Nanobody designs against a bacterial cytotoxin

Target, a bacterial cytotoxin: MEFIFTDRFKKSYKKLSKDEQKALHKKLSLMSRNTHHPSLRTKKVQGTNDIFECSVSMSIRMTWKYDRESIVLRVVGKHDEVLKNP

Starting binder, a 119-residue nanobody: QVQLAETGGGLVQPGGARTLSCAASESFLGLFTMGWYRQAPGKPRELVAEIRPSGRTNYGDSLKGRFTISRDNAANTVNLQMNNLAPEDTALYYCNARGSTSRGREEYWGQGTQVTVSS

Structure prediction before any mutation:
């Protein structure tokens, strides 16, 4: 599967620390093979039809949706901020 | 403004080694596929190596085994290790970054750095 990232995702990625970016890249590698890899802890976001979330690190989450054969990355950041507007 | 800056070019003897480095001005380029292309006089530009955000690599058909691409997202750099260089490797080497975004495909090129293998 291929990644498509949004302007919102680019902006949120830039706010991450270098360690958080490193953690994200490890998770992106897992996602490219299997979006339901156990270590991602993938869940559907409550109250949405098509938005998913996963753990990047203890305090960092990211969200996406599927678009045909692509993964559209929506936002990455602190848990509370991400889930206010996934 | 996105900029890619290549360093590490120069004159090298046959059989020698050299590392090229590409510095990206924006950290979000860690989300892009980045890589190296080269163009010798009178020849078309060709892929040397690329590395995806996932870490997956791809090499030009005739270059595999002598060249290694790596990415350091903490430093916003992509490096090309070139070993056992030969005169046919003489070319202008370009850094490239490309990604699929919600606004369409984005692609960026550096100015290039010359590698010359004297025979």
């Amino acid at each position: 599967m291929e990644f498509i990232f949004t302007d919102r995702f680019k902006k949120s990625y830039k706010k991450l620390s270098k360690d958080e970016q490193k953690a994200l890249h490890k998770k992106l590698s897992l996602m490219s093979r299997n979006t339901h890899h156990p270590s991602l802890r993938t869940k559907k976001v409550q109250g949405t039809n098509d938005i998913f979330e996963c753990s990047v690190s203890m305090s960092i989450r990211m969200t996406w949706k599927y678009d045909r054969e692509s993964i559209v990355l929506r936002v990455v950041g602190k848990h509370d901020e991400v889930l206010k507007n996934p | 403004q996105v900029q890619l800056a290549e360093t590490g070019g120069g004159l090298v003897q046959p059989g020698g080694a050299r590392t090229l480095s590409c510095a990206a001005s924006e950290s979000f380029l860690g989300l892009f596929t980045m890589g190296w292309y080269r163009q010798a006089p009178g020849k078309p530009r060709e892929l040397v190596a690329e590395i995806r955000p996932s870490g997956r690599t791809n090499y030009g058909d005739s270059l595999k085994g002598r060249f290694t691409i790596s990415r350091d997202n903490a430093a916003n750099t992509v490096n090309l290790q070139m070993n056992n260089l030969a005169p046919e490797d003489t070319a202008l080497y370009y850094c490239n970054a490309r990604g699929s975004t919600s606004r369409g495909r984005e692609e960026y090129w550096g100015q290039g750095t010359q590698v010359t293998v004297s025979s």

The site on the target comprises a strand (Glu2 to Phe5), the loop residue Thr6 and a helical surface running from Asp7 to Ser32. It offers an aromatic patch at Phe5, Phe9 and Tyr13, along with charged groups such as Glu2, Asp7, Lys10 and Lys14. The starting binder meets it with all three complementarity-determining regions (CDRs). CDR1 covers the aromatic patch, CDR2 reaches Glu2 and Ser29, and CDR3 pairs with the strand and forms salt bridges to Asp7 and Lys10.

All structures and binding outcomes here are computed, not measured. Residues are numbered sequentially along each chain, without an antibody numbering scheme. Each mutant carries a swap in the binder and is compared with the reference, the best design up to that point.

Mutant 1. For p.Arg52Gln, the computed result is tighter binding to the target. Arg52 in CDR2 forms a salt bridge with target Glu2, whereas the shorter, neutral glutamine makes no lasting contact. Binder Phe32 and Thr101 also ease away from target Phe5, and binder Ser54 loses a backbone hydrogen bond with target Ser29. These losses do not explain the gain, though they suggest that the salt bridge is dispensable. The mutant becomes the reference.

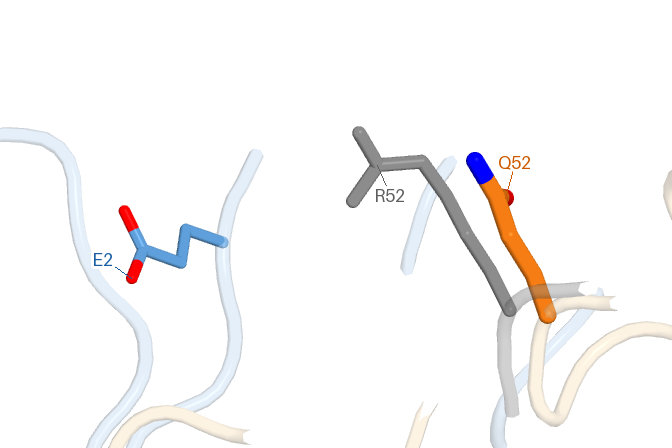
Close-up of p.Arg52Gln beside target Glu2, with the old side chain in gray, the new one in orange and target residues in blue. Here and below, any dashes link polar atoms that lie close in one sampled model; the text goes by what most predictions agree on, which may be fewer bonds.

Mutant 2. After p.Phe32Leu, the interface is predicted to be less stable. Phe32 in CDR1 only grazes target Phe5, while leucine rests against it. Binder Thr101 also returns to Phe5, and binder Pro53 and Ser54 gain backbone hydrogen bonds with target His25 and Ser29. The added contacts do not account for the decline; the large, flat ring may support the loop in a way leucine cannot. Phe32 stays.

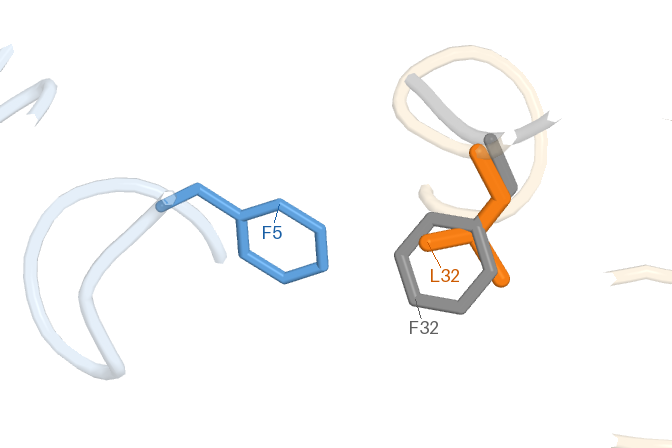
Close-up of p.Phe32Leu beside target Phe5.

Mutant 3. The model says p.Ser27Asn weakens the interface. Ser27 in CDR1 lies at the fringe of target Tyr13, Lys14, Lys18 and Gln21. The larger asparagine leans on Lys14, and binder Ser54 regains its backbone hydrogen bond with target Ser29. No lost contact explains the result, although the amide may be awkward to accommodate without a hydrogen-bond partner on the target. The swap is dropped.

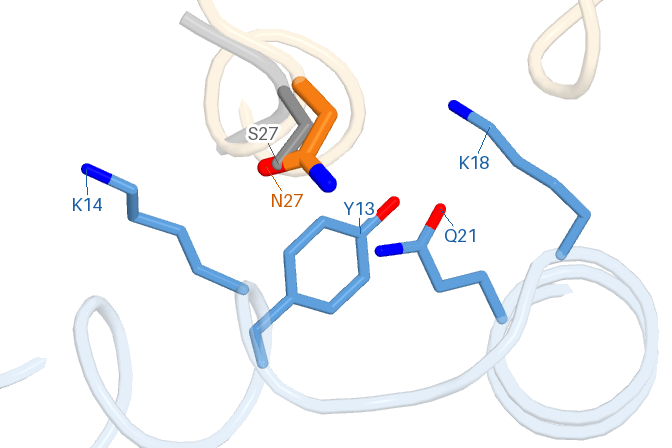
Close-up of p.Ser27Asn with target Tyr13, Lys14, Lys18 and Gln21.

Mutant 4. For p.Leu31Arg, the predicted binding is far weaker than that of the reference. Leu31 in CDR1 nestles among target Phe5, Phe9 and Tyr13. With arginine, the model finds no reliable placement for the binder, so the new contacts are unknown. A long, charged side chain probably fits badly into this hydrophobic patch, particularly with target Lys10 nearby. Leu31 is retained.

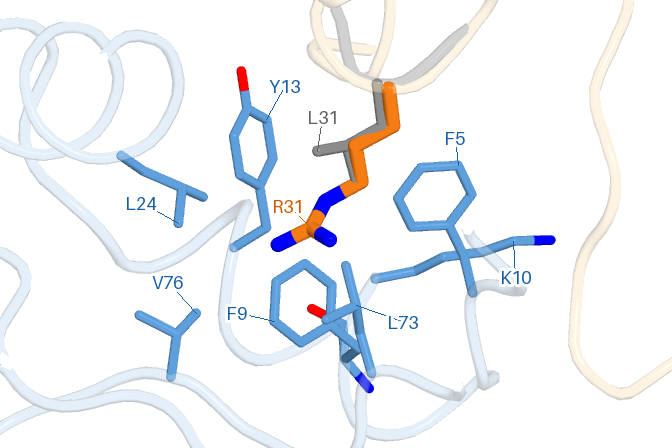
Close-up of p.Leu31Arg, with the mutant laid onto the reference pose, among target residues including Phe5, Phe9, Lys10 and Tyr13.

Mutant 5. Set against the reference, the p.Ser102Pro mutant is expected to bind more tightly. Ser102 in CDR3 touches target Thr6 and shares a backbone-to-backbone hydrogen bond with Phe5. Proline, which has no amide hydrogen, gives up that bond but lies against both Ile4 and Thr6. In CDR1, Gly30 gains a backbone hydrogen bond with target His25, and Phe32 settles onto target Phe5 and Lys10. Nonpolar contact and a stiffer loop plausibly outweigh the lost bond. This is the new reference.

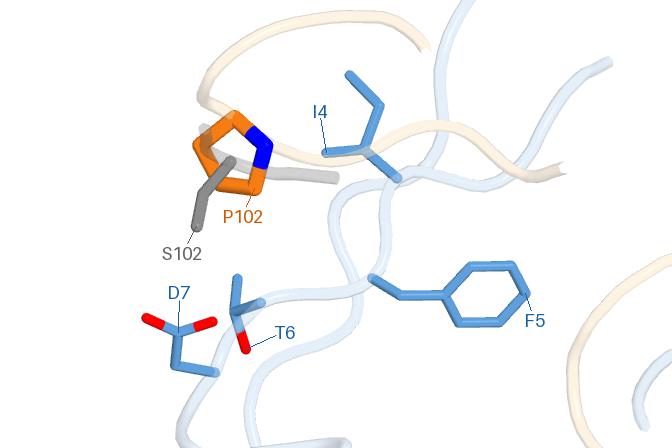
Close-up of p.Ser102Pro with target Ile4, Phe5, Thr6 and Asp7.

Mutant 6. Against the target, p.Pro102Asn makes for a worse predicted binder. Asparagine restores the backbone bond with target Phe5 and still touches Thr6, but the contact with Ile4 goes, and binder Phe32 leaves target Lys10. It thus behaves much like serine, which supports the inference that the proline ring is worth more here than the hydrogen bond. Pro102 remains.

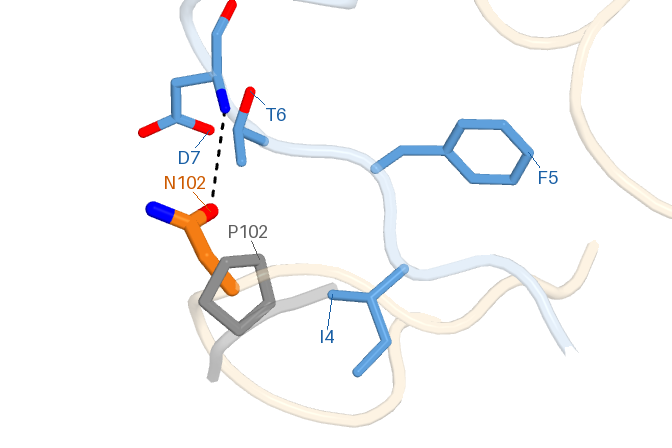
Close-up of p.Pro102Asn with target Ile4, Phe5, Thr6 and Asp7.

Mutant 7. For p.Ser100Thr, computed binding is essentially unaltered. Ser100 in CDR3 lies against target Ile4 and pairs its backbone with that of Phe5. Threonine keeps the pairing and exchanges the Ile4 contact for a hydrogen bond to target Glu2. The exchange appears even, and either small hydroxyl side chain seems compatible with the strand. The reference keeps Ser100.

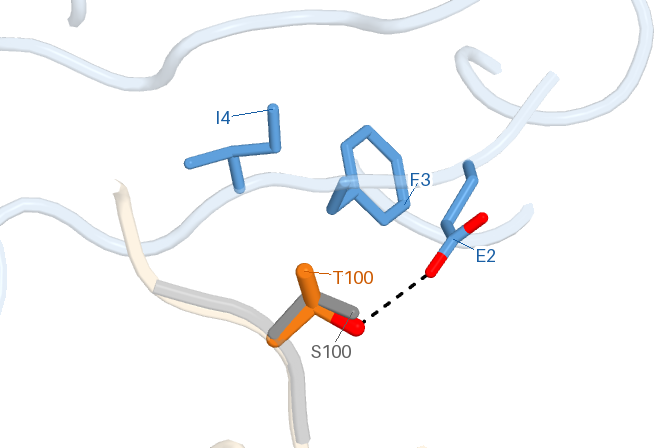
Close-up of p.Ser100Thr with target Glu2, Phe3 and Ile4.

Mutant 8. After p.Glu106Gln, the modelled interface is much less stable. Glu106 in CDR3 forms a salt bridge with target Lys10, which glutamine reduces to a neutral hydrogen bond. Binder Pro53 loses its contact with target His25, and binder Arg103 no longer sits near the similarly charged Lys10. This particular reference may depend on the charge pair to hold its position, though the distant change at His25 could also contribute. The swap is not kept.

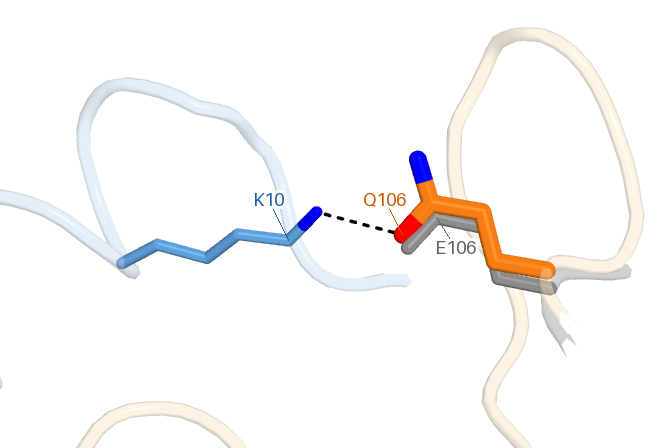
Close-up of p.Glu106Gln beside target Lys10.

Mutant 9. The model says p.Gly30Leu greatly strengthens the interface. Gly30 in CDR1 has a backbone hydrogen bond with target His25, while leucine loses it and only brushes Tyr13 and His25. More happens elsewhere: binder Pro53 shifts its packing from target His25 to Phe5, Ser54 meets target Ser29, and framework Arg71 hydrogen-bonds to His25. Binder Ala74 leaves target Lys18. Since leucine itself touches so little, its shape probably helps by reseating CDR2 and the framework. The mutant becomes the reference.

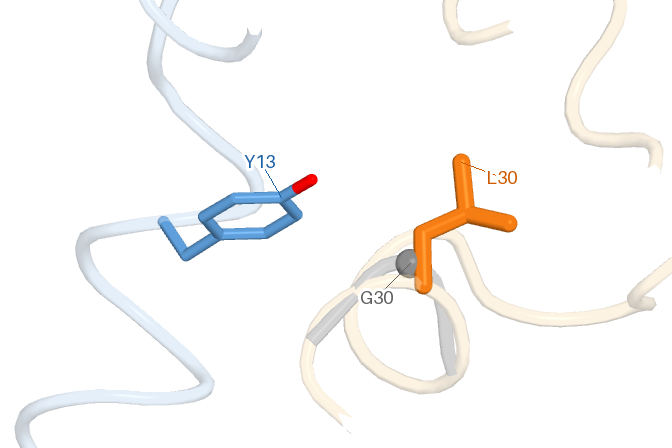
Close-up of p.Gly30Leu beside target Tyr13.

Mutant 10. For p.Phe32Gly, the prediction is much weaker binding relative to the reference. Phe32 now lies against target Phe5 and Lys10. Glycine holds on to neither, and the binder takes a different pose. Removing the ring and loosening the backbone probably deprives CDR1 of support, consistent with the smaller setback for leucine at this position. Phe32 is retained.

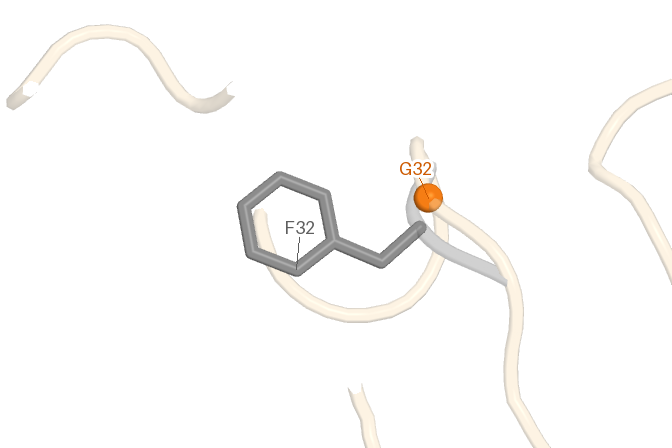
Close-up of p.Phe32Gly, with the old binder laid onto the new pose and no target residue near enough to draw.

Mutant 11. The p.Ser54Thr mutant and the reference are expected to bind about equally well. Serine and threonine at this CDR2 position both rest against target Ser29. The added methyl group apparently finds room without contributing anything useful. The reference is unchanged.

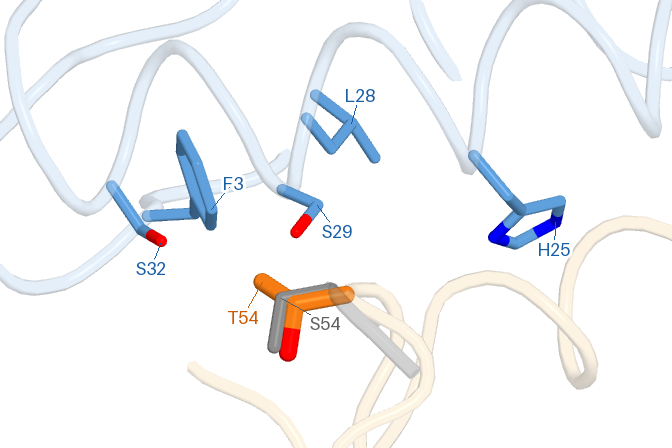
Close-up of p.Ser54Thr with target Phe3, His25, Leu28, Ser29 and Ser32.

Mutant 12. Against the target, p.Ser54Pro makes for a far worse predicted binder. Proline still touches target Ser29, but its neighbor Pro53 loses both its contact with target Phe5 and its backbone hydrogen bond with His25. Binder Arg71 also stops leaning on His25. Because threonine is tolerated, the likely problem is the backbone: consecutive prolines may force CDR2 into an unsuitable shape. Ser54 stays.

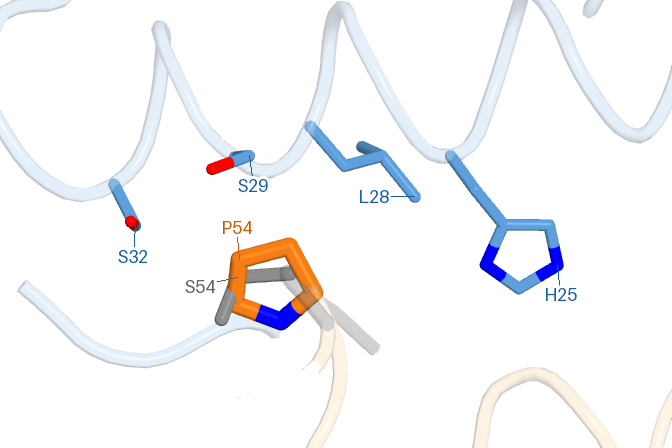
Close-up of p.Ser54Pro with target His25, Leu28, Ser29 and Ser32.

Mutant 13. For p.Glu106Gln, now made in the reference carrying Leu30, computed binding is about unaltered. As in mutant 8, the salt bridge with target Lys10 becomes a hydrogen bond, and binder Arg103 is no longer close to Lys10. This time no contact with target His25 is lost. The two backgrounds differ only at position 30, so the arrangement around Leu30 may make the interface less dependent on this charge. With no gain, Glu106 stays.

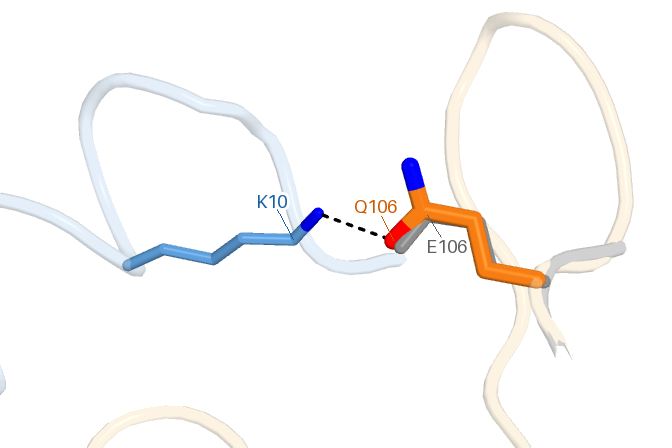
Close-up of p.Glu106Gln beside target Lys10.

Mutant 14. After p.Arg103Ala, the interface is predicted to be far less stable. Arg103 in CDR3 forms a salt bridge with target Asp7, while also lying near the positive charge of Lys10. Alanine makes no sustained contact, and the binder adopts another pose. The bridge to Asp7 appears to be an anchor worth more than any repulsion from Lys10. The swap is discarded.

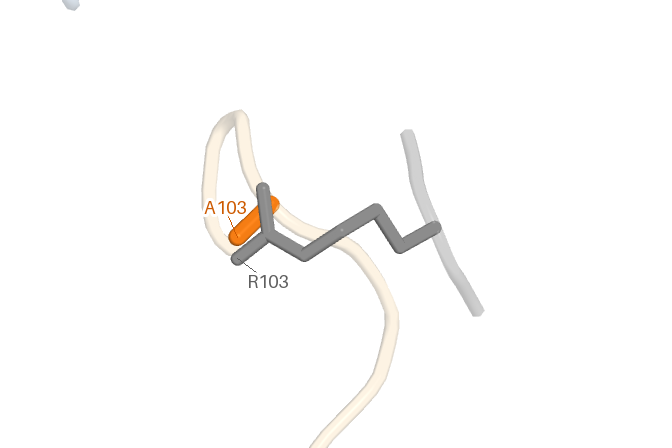
Close-up of p.Arg103Ala, with the old binder laid onto the new pose and no target residue within drawing range.

Mutant 15. The model says p.Thr101Val leaves the interface about as strong as before. Threonine and the similarly shaped valine both just skim target Ile4, Phe5 and Lys10 from CDR3. Binder Arg103 is no longer close to Lys10, with no evident benefit. The hydroxyl at position 101 seems to matter little, and the reference keeps Thr101.

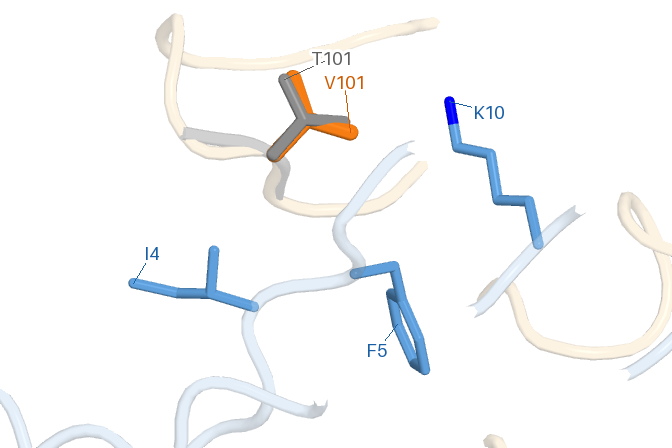
Close-up of p.Thr101Val with target Ile4, Phe5 and Lys10.

Mutant 16. For p.Leu30Ile, predicted binding is much weaker than that of the reference. Isoleucine grazes target Tyr13 and His25 just as leucine does, but the surroundings change. Binder Pro53 and Arg71 lose their hydrogen bonds with His25, and Ser54 trades packing against target Ser29 for a backbone hydrogen bond. Binder Asn73 meets His25, and Ala74 gains a backbone bond with target Lys18. Branching next to the backbone may prevent the seating that leucine allows. Leu30 remains.

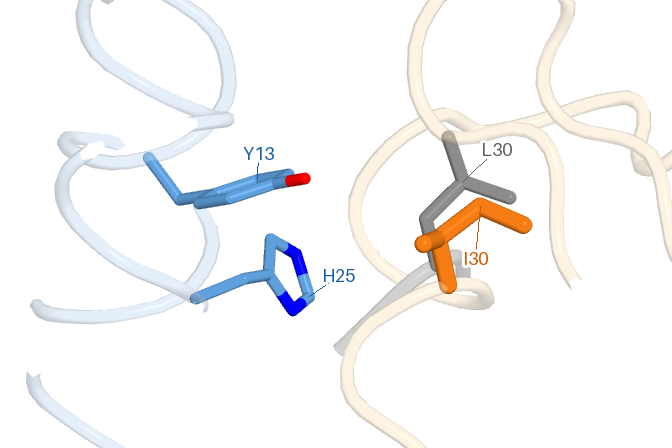
Close-up of p.Leu30Ile with target Tyr13 and His25.

Mutant 17. Compared with the reference, the p.Leu30Val mutant is expected to bind far more weakly. Valine makes fuller contact with target Tyr13, yet binder Pro53 again loses its bond to target His25, and Arg71 lets go of it altogether. As with isoleucine, binder Asn73 moves against His25 and Ser54 gains a backbone bond with target Ser29. Both beta-branched residues disturb the same network, suggesting that leucine's shape matters more than hydrophobicity alone. The swap is dropped.

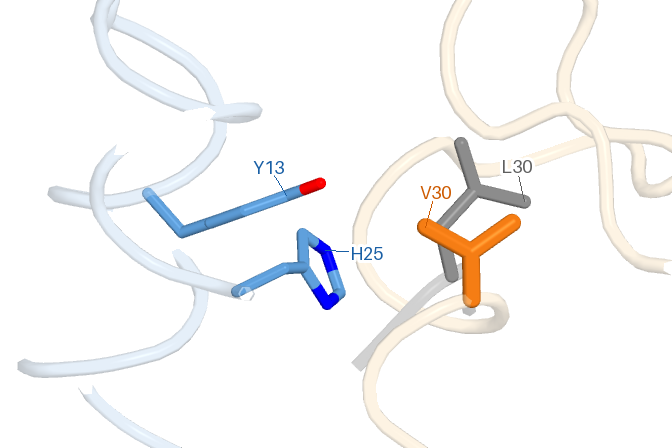
Close-up of p.Leu30Val with target Tyr13 and His25.

Mutant 18. Against the target, p.Leu31Met makes for a much worse predicted binder. Methionine keeps leucine's contacts with target Phe5, Phe9 and Tyr13 and also reaches Lys10. However, binder Pro53 comes away from Phe5, and framework Asn73 from target Lys22. The longer, more flexible chain may fit less snugly and displace its neighbors. Together with arginine, this points to a patch that is selective for shape as well as nonpolar character. Leu31 stays.

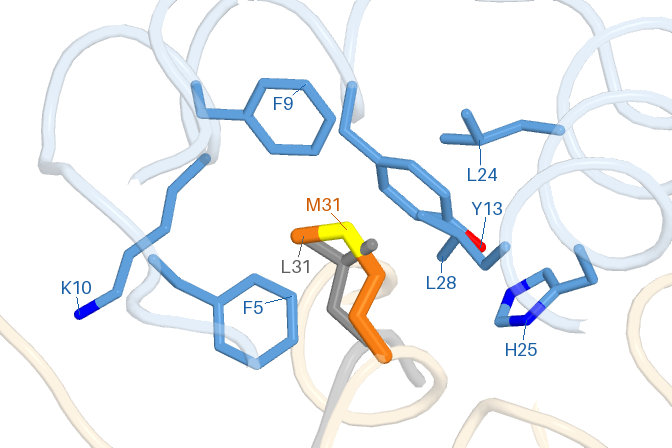
Close-up of p.Leu31Met among target residues including Phe5, Phe9, Lys10 and Tyr13.

Mutant 19. For p.Arg103Thr, the computed result is far weaker binding. The salt bridge with target Asp7 disappears, threonine finds no stable partner, and the pose changes, as it does with alanine. A short polar side chain apparently cannot replace arginine's reach and charge. Arg103 is retained.

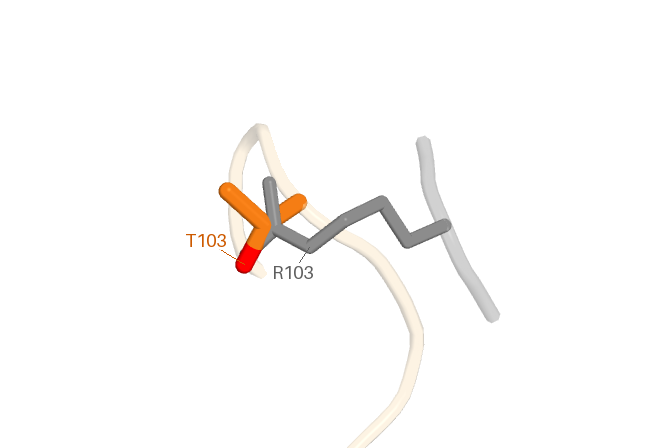
Close-up of p.Arg103Thr, with the old binder laid onto the new pose and no target residue close enough to show.

The best design overall is mutant 9, which carries p.Gly30Leu + p.Arg52Gln + p.Ser102Pro. It is predicted to bind far better than the starting nanobody, and its interface is modelled with confidence.

Final binder: QVQLAETGGGLVQPGGARTLSCAASESFLLLFTMGWYRQAPGKPRELVAEIQPSGRTNYGDSLKGRFTISRDNAANTVNLQMNNLAPEDTALYYCNARGSTPRGREEYWGQGTQVTVSS

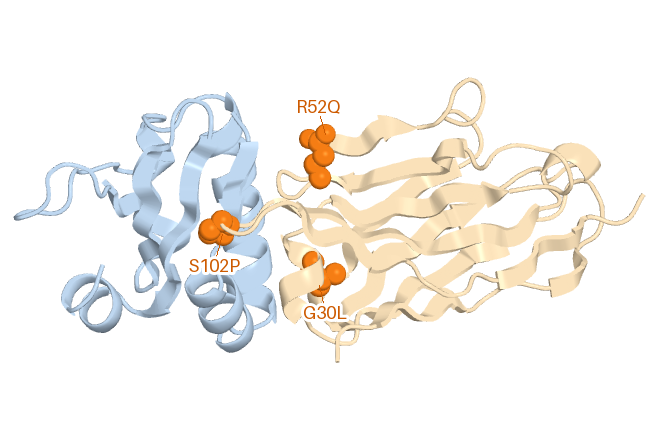
The whole final complex, with the target in pale blue, the binder in pale orange and the side chains that differ from the start as orange spheres.

The predictions favor a binder that covers the target's aromatic patch with precisely shaped hydrophobic side chains in CDR1: leucine at 31 against Phe5, Phe9 and Tyr13, and phenylalanine at 32 against Phe5 and Lys10. Leucine is also preferred at 30, apparently because it lets binder Pro53 and Arg71 engage target His25. In CDR3, they favor a small residue at 100 that pairs with the target strand, proline at 102 against Ile4 and Thr6, and arginine at 103 to reach Asp7. Binder Glu26, Phe28, Asn73 and Asn76 also contact the helical surface but are untested.

There is latitude for serine or threonine at binder positions 54 and 100, and for threonine or valine at 101. Glutamine is favored over arginine at 52, despite giving up the bridge to target Glu2. Glutamate is the safer choice at 106, since glutamine is tolerated only in the background with Leu30.

The predictions argue against beta-branching at 30, long or charged chains at 31, smaller residues at 32, asparagine at 27, proline at 54 and short neutral residues at 103. Added contacts alone are a poor guide on this target, where the favored designs seem to be those that keep the aromatic patch, His25 and Asp7 engaged together.